# Single swaps in a nanobody designed against an ATP synthase delta/epsilon subunit

The target was the ATP synthase F1 complex delta/epsilon subunit N-terminal domain-containing protein from the Microgenomates group.

Target sequence: MDTLQVRIVSPKGEVFKGEATAVSSRNSVGNFDILPQHANFVTLVRSEKIVVRLISGKAVEFKYDLAIVHAGLGKVDIYTDVPEEMTAK

Starting nanobody, numbered sequentially along the chain: QVQLVESGGGLVQAGGSLRLSCAASGYTSSIWMVGWFRQAPGKEREGVAAMIIPGDVTLYADSVKGRFTISRDKGKNTVYLQMDSLKPEDTATYYCAARLSGYKTSKFNQWGQGTQVTVSS

The predicted pose of the binder on its target:
Amino acid sequence: MDTLQVRIVSPKGEVFKGEATAVSSRNSVGNFDILPQHANFVTLVRSEKIVVRLISGKAVEFKYDLAIVHAGLGKVDIYTDVPEEMTAK
Amino acid sequence: QVQLVESGGGLVQAGGSLRLSCAASGYTSSIWMVGWFRQAPGKEREGVAAMIIPGDVTLYADSVKGRFTISRDKGKNTVYLQMDSLKPEDTATYYCAARLSGYKTSKFNQWGQGTQVTVSS
Repeated sequence: MDTLQVRIVSPKGEVFKGEATAVSSRNSVGNFDILPQHANFVTLVRSEKIVVRLISGKAVEFKYDLAIVHAGLGKVDIYTDVPEEMTAK
Repeated sequence: QVQLVESGGGLVQAGGSLRLSCAASGYTSSIWMVGWFRQAPGKEREGVAAMIIPGDVTLYADSVKGRFTISRDKGKNTVYLQMDSLKPEDTATYYCAARLSGYKTSKFNQWGQGTQVTVSS
């Protein structure tokens, strides 16, 4: 079973690290799912739940005012505490 | 603390190129994110490009994608904005800004004083 390595990082350090089967959220375009074998992908997520589905089948939820989600190479890195001056692009 | 100094602005004809530099000094290991912003007279300041320093993750405004490139030189504590295929609407004062680690608020904590870019037709 292909998996994702998920990391959530704040300016103070790593908030979460785990192995997952999917990461789901919503950006300015709409809902998205990140699965293993995904293409490179960078997006902003504003005030929307970020759902990490663990390999156990359990889902863990995170929510931030503004976060950057970077997917690639079997990894999903999520950077929190993005300044408000960064508008959706 | 951290100080940011922009350089490289000037007057250029449409279709031309400029490279802006943002030199950081002081406690530069605290820099978590660098952004480039611009403001034209009578307009709101807007984000142009940004880099998350861990991992060198880059982001661009739709209006500059494919024309502008953010990069950095780790050895010189300098972030660059390469601006190609410049248009008159790119005319603005350009600012670099840094989000520093250790601050609780999610804001750019340091700003440069700006450098003027003028694109003539």

All structures and outcomes were computed from predicted complexes rather than measured.

## 1. Candidate K107A

The K107A variant showed poorer predicted binding than the starting design, which remained the running best. In CDR3, lysine and alanine alike only grazed target Pro83 and Glu85. A backbone hydrogen bond between binder Ser106 and target Glu84 disappeared, although its part in the decline was uncertain.

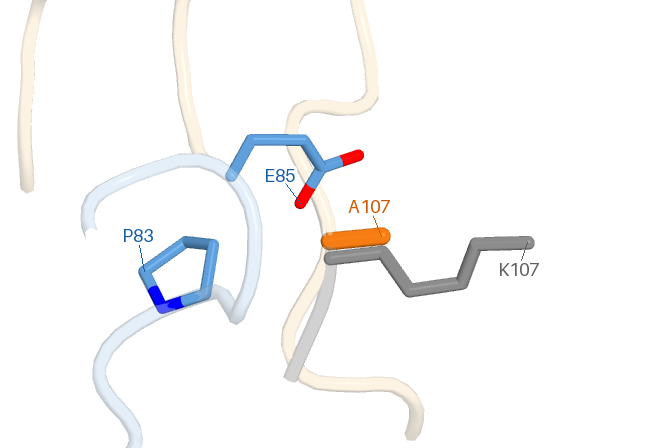
K107A beside target Pro83 and Glu85, with the old side chain in gray, the new one in orange and target residues in blue. In every panel, a dashed line is a polar contact in that particular model; the text goes by what most predictions agree on, which may be fewer bonds.

## 2. Candidate K104R

Predicted binding was essentially unchanged by K104R, and the swap was not kept. Neither basic side chain at this CDR3 position made lasting contact with the target.

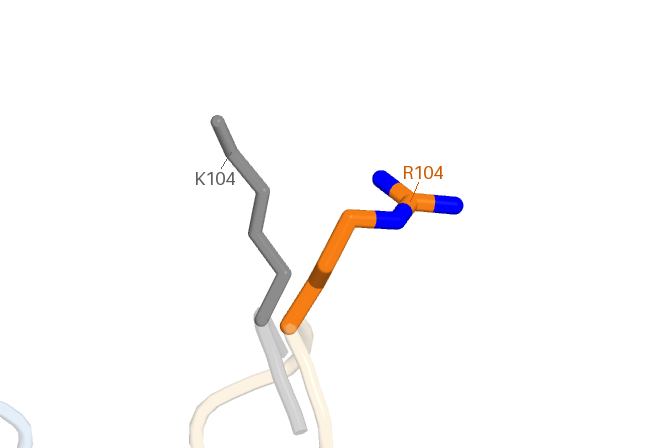
K104R, with no target residue near enough to be drawn.

## 3. Candidate I52V

The predicted affinity conferred by I52V exceeded that of the running best, and the swap was carried forward. In CDR2, isoleucine had rested against target Ile68 and Tyr79, whereas valine met only Tyr79. The shorter hydrophobic side chain may have fitted more comfortably, but the contacts alone did not explain the gain.

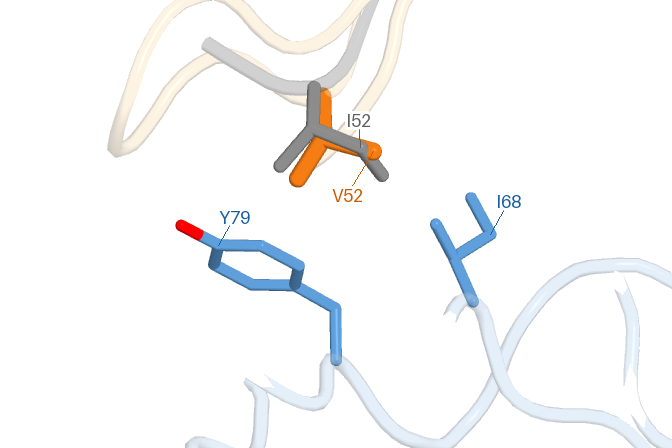
I52V with target Ile68 and Tyr79.

## 4. Candidate W32V

Taken on its own, W32V was predicted to disfavor binding strongly and was discarded. The CDR1 tryptophan had covered target Val9, Ser10, Pro11 and Tyr79. With valine, the binder could not be placed reliably, suggesting that a small branched side chain could not span this patch.

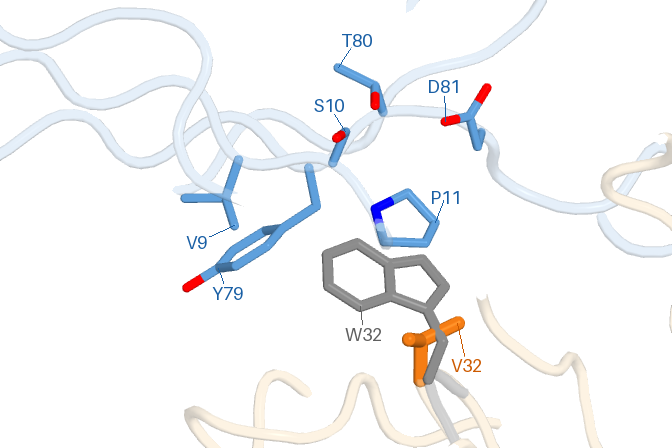
W32V laid onto the earlier design's pose, with target Val9 to Pro11 and Tyr79 to Asp81.

## 5. Candidate V57Y

The complex bearing V57Y was predicted to be far looser than with the running best, which was retained. Valine in CDR2 had nestled against target Val42, His70 and Tyr79. Tyrosine yielded no dependable binding arrangement, perhaps because its ring was too bulky for that space.

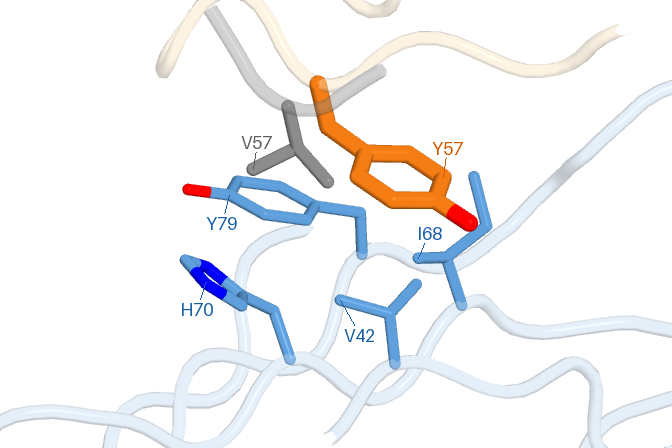
V57Y with target Val42, Ile68, His70 and Tyr79.

## 6. Candidate G55E

G55E seemed neutral for predicted binding and was not adopted. The CDR2 glycine had only brushed target Tyr79, while glutamate lay against it and formed a salt bridge with target Arg7. Binder Arg99 also gained a salt bridge to target Asp81. The cost of shedding water from these charges may have offset their attraction.

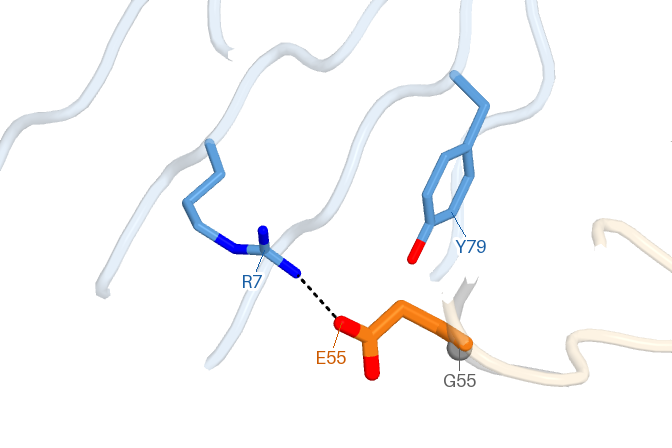
G55E with target Arg7 and Tyr79.

## 7. Candidate W32Y

The W32Y variant showed better predicted binding and became the running best. Like tryptophan, tyrosine covered target Ser10 and Pro11. It gave up Tyr79 but contacted Thr80 and hydrogen-bonded to the target backbone at Val9 and Thr80. Binder Pro54 came against target Val9, while the Ser106 backbone bond to target Glu84 was lost. Tyrosine's advantage probably lay in combining a flat ring with a well-placed hydroxyl.

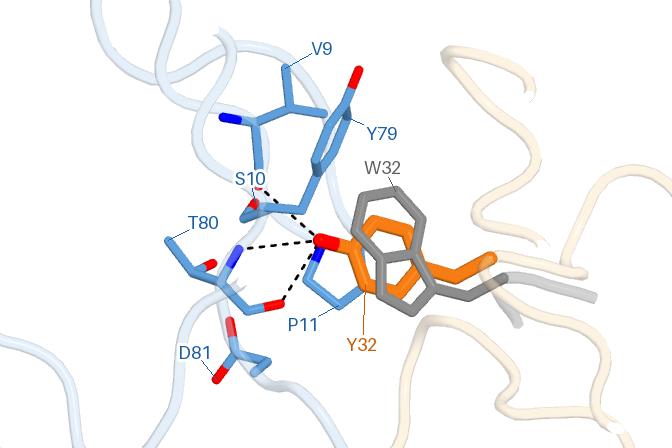
W32Y with target Val9 to Pro11 and Tyr79 to Asp81.

## 8. Candidate Y32H

Predicted binding was severely impaired by Y32H, so tyrosine stayed. Histidine touched only target Pro11, its smaller ring apparently unable to reach the backbone at Val9 and Thr80. Binder Pro54 traded its contact with target Val9 for a backbone hydrogen bond to target Tyr79.

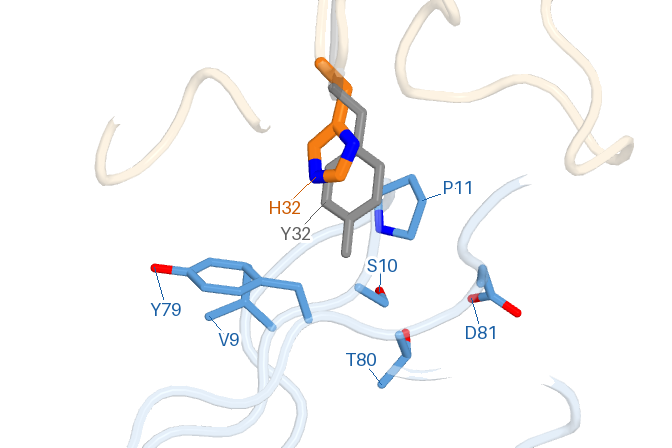
Y32H with target Val9 to Pro11 and Tyr79 to Asp81.

## 9. Candidate Y32G

The predicted affinity conferred by Y32G trailed far behind that of the running best, and the swap was rejected. Glycine offered neither a ring for target Ser10 and Pro11 nor a hydroxyl for the target backbone, and no convincing complex emerged.

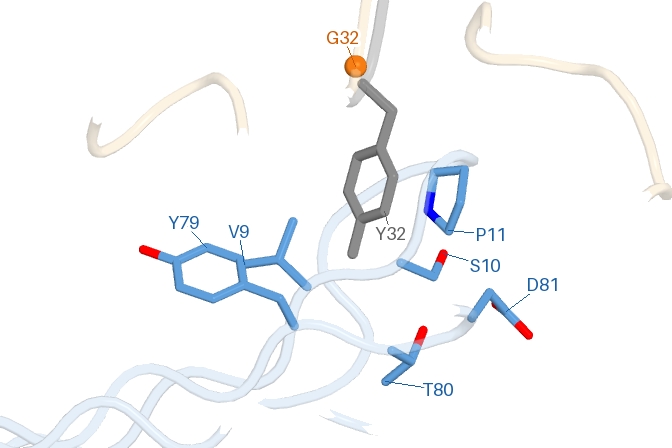
Y32G with target Val9 to Pro11 and Tyr79 to Asp81.

## 10. Candidate Y32L

In isolation, Y32L appeared to disfavor modelled binding heavily and was dropped. Leucine was hydrophobic but lacked tyrosine's flat face and hydroxyl, and the binder's placement was again uncertain. Since only tryptophan and tyrosine had served here, the patch around target Pro11 seemed to require a large aromatic ring.

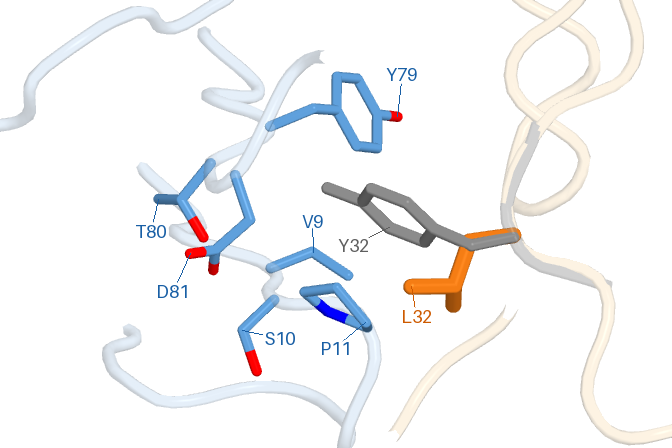
Y32L laid onto the earlier design's pose, with target Val9 to Pro11 and Tyr79 to Asp81.

## 11. Candidate M33T

The complex bearing M33T was expected to be looser than with the running best, so methionine was retained. This CDR1 residue had contacted target Val82 and Pro83, whereas threonine met Pro83 and Met86. A short, polar side chain probably suited this hydrophobic stretch less well than a long, flexible one.

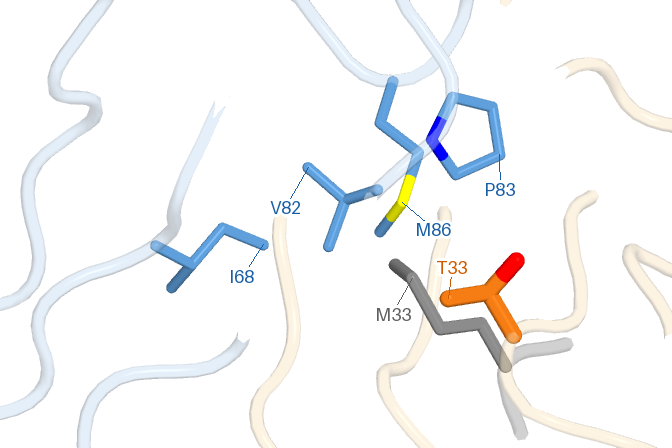
M33T with target Ile68, Val82, Pro83 and Met86.

## 12. Candidate R99N

R99N seemed to hurt predicted binding and was set aside. Both residues at this CDR3 position lay against target Pro83, but only arginine hydrogen-bonded to the backbone of target Asp81. Asparagine was presumably too short to do both.

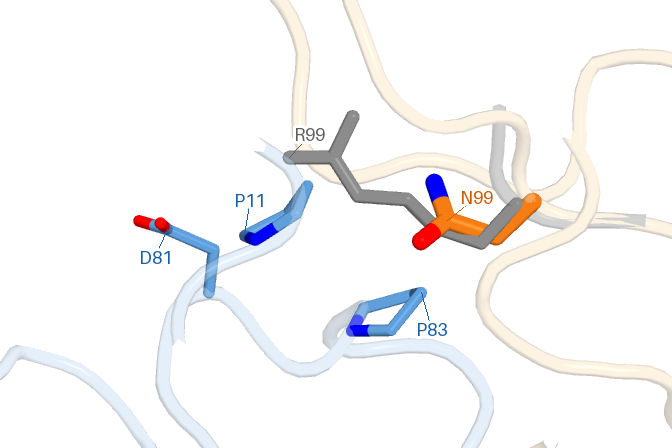
R99N with target Pro11, Asp81 and Pro83.

## 13. Candidate F108V

The F108V variant showed better predicted binding and replaced the running best. In CDR3, valine preserved phenylalanine's contacts with target Glu85 and Met86 but released target Pro83, as did binder Met33. Binder Leu59 gained contact with target Thr87, and binder Ser106 formed a hydrogen bond to target Asp81. Removing the ring may have let the target's C-terminal segment settle more favorably.

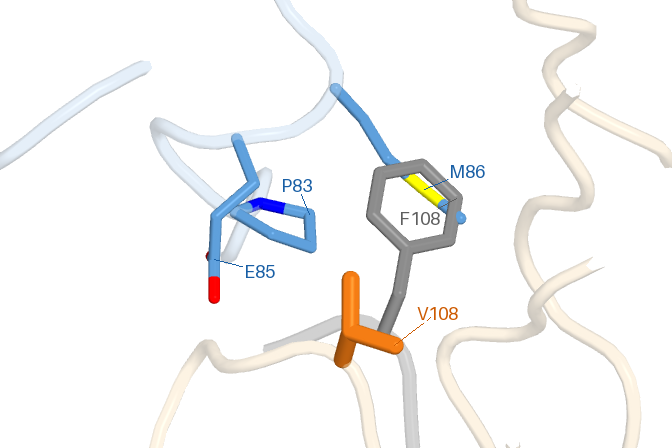
F108V with target Pro83, Glu85 and Met86.

## 14. Candidate K107R

Predicted binding stayed about the same with K107R, and lysine was kept. Where lysine had only skimmed target Pro83 and Glu85, arginine formed a salt bridge with Glu85. As with G55E, an added charge pair brought no evident benefit.

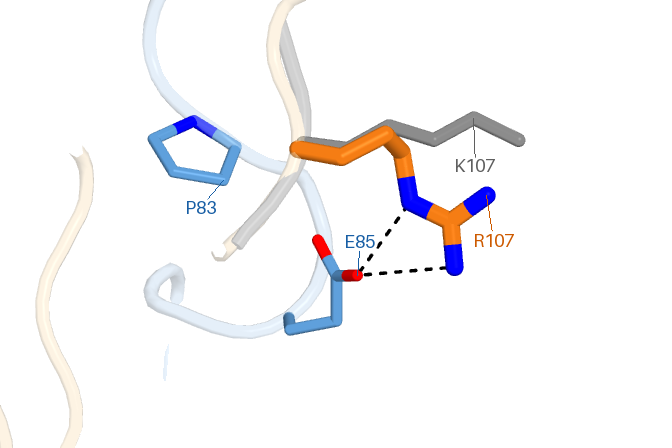
K107R with target Pro83 and Glu85.

## 15. Candidate K107V

The predicted affinity conferred by K107V roughly equalled that of the running best, which stood. Valine was as marginal to target Pro83 and Glu85 as lysine. Binder Ser106 shifted its hydrogen bond to the backbone of target Asp81, and binder Arg99 left target Pro11. Positive charge thus seemed dispensable here, leaving the earlier alanine result unexplained.

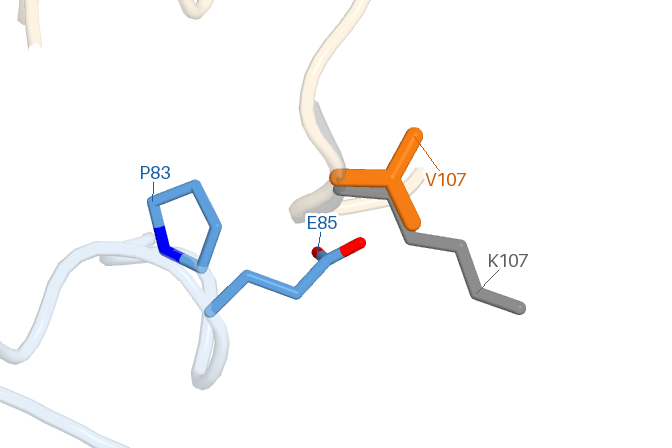
K107V with target Pro83 and Glu85.

## 16. Candidate S106H

By itself, S106H was predicted to disfavor binding and was not retained. The CDR3 serine had sat against target Asp81 and hydrogen-bonded to it, whereas histidine made only glancing contact with target Val82 and Pro83. Its ring was probably too large to occupy serine's place.

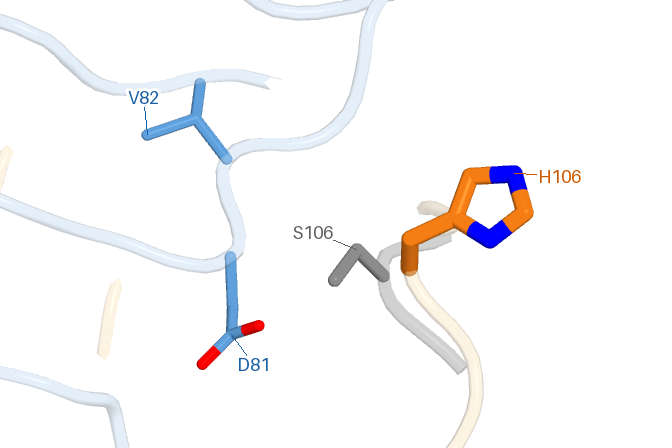
S106H with target Asp81 and Val82.

## 17. Candidate V57H

The modelled complex bearing V57H was likely much looser than with the running best, so valine stayed. Histidine still met target Val42 and His70 but lost Tyr79, and binder Leu59 parted from target Ile68. Together with V57Y, this suggested a snug site better suited to a compact aliphatic group than to a ring.

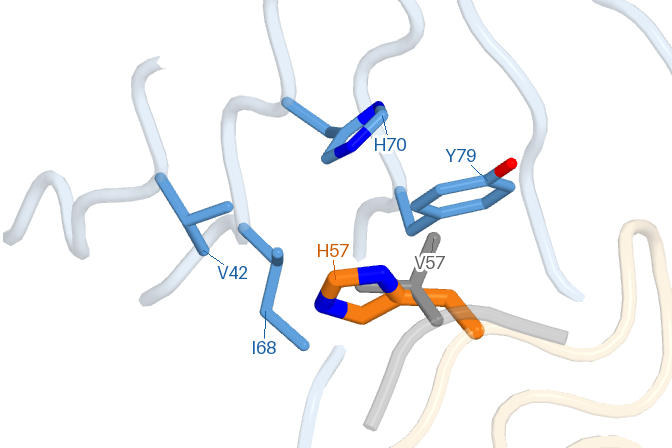
V57H with target Val42, Ile68, His70 and Tyr79.

## 18. Candidate R99W

R99W seemed to hurt predicted binding badly and was rejected. Tryptophan contacted target Pro83 and Met86 but forfeited arginine's contact with Pro11 and its bond to the Asp81 backbone. Although binder Met33 regained target Pro83, binder Tyr32 no longer rested against target Thr80, binder Leu59 left target Thr87, and binder Ser106 lost its bond to target Asp81. The rigid ring apparently disturbed its neighbors and, like asparagine, could not reproduce arginine's hydrogen bonding.

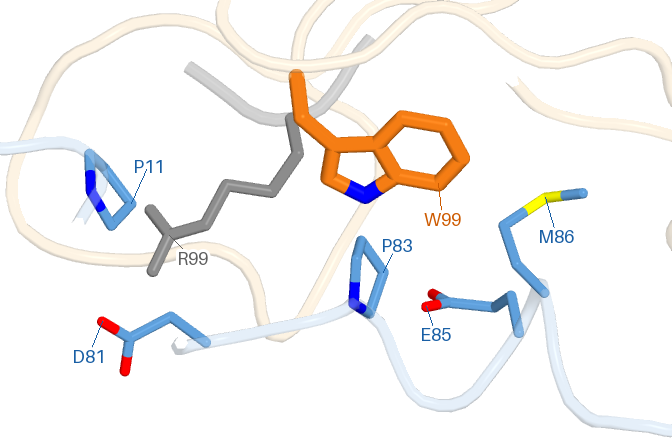
R99W with target Pro11, Asp81, Pro83, Glu85 and Met86.

## The final design and the target's preferences

The best design combined I52V, W32Y and F108V. Its interface was modelled with confidence, and its predicted binding was far better than that of the starting nanobody.

Final sequence: QVQLVESGGGLVQAGGSLRLSCAASGYTSSIYMVGWFRQAPGKEREGVAAMVIPGDVTLYADSVKGRFTISRDKGKNTVYLQMDSLKPEDTATYYCAARLSGYKTSKVNQWGQGTQVTVSS

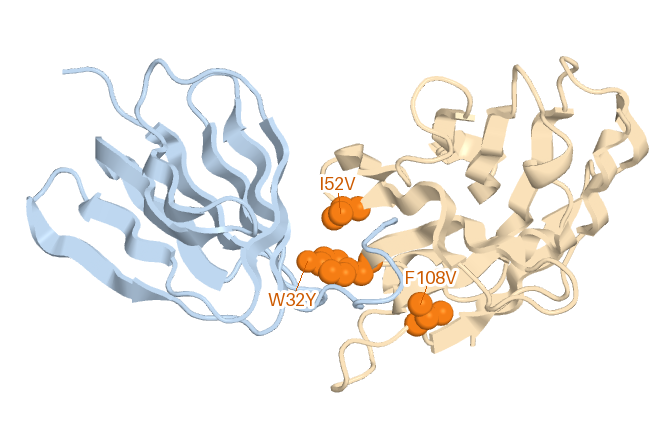
The final complex, with the target in pale blue, the binder in pale orange and the side chains that differ from the start as orange spheres.

At the target loops around Pro11 and Thr80, the predictions favored a large aromatic residue at binder position 32, preferably tyrosine with its hydrogen bonds to the target backbone. On the strand surface formed by target Val42, His70 and Tyr79, they favored compact valines at binder positions 52 and 57.

Along the target's C-terminal segment, from Asp81 to Met86, the preferred binder residues were a flexible methionine at 33, a long hydrogen-bonding arginine at 99, a small serine at 106 and valine rather than phenylalanine at 108. Binder Phe37, Ala50, Pro54, Leu59, Ala61 and Ser101 also contacted the target but were not varied.

The predictions argued against small or aliphatic residues at binder position 32, rings at 57, 99 and 106, and shortening to threonine at 33, asparagine at 99 or alanine at 107. New salt bridges from positions 55 and 107 offered no predicted gain, so close fit and well-placed hydrogen bonds appeared to matter more than added charge pairs.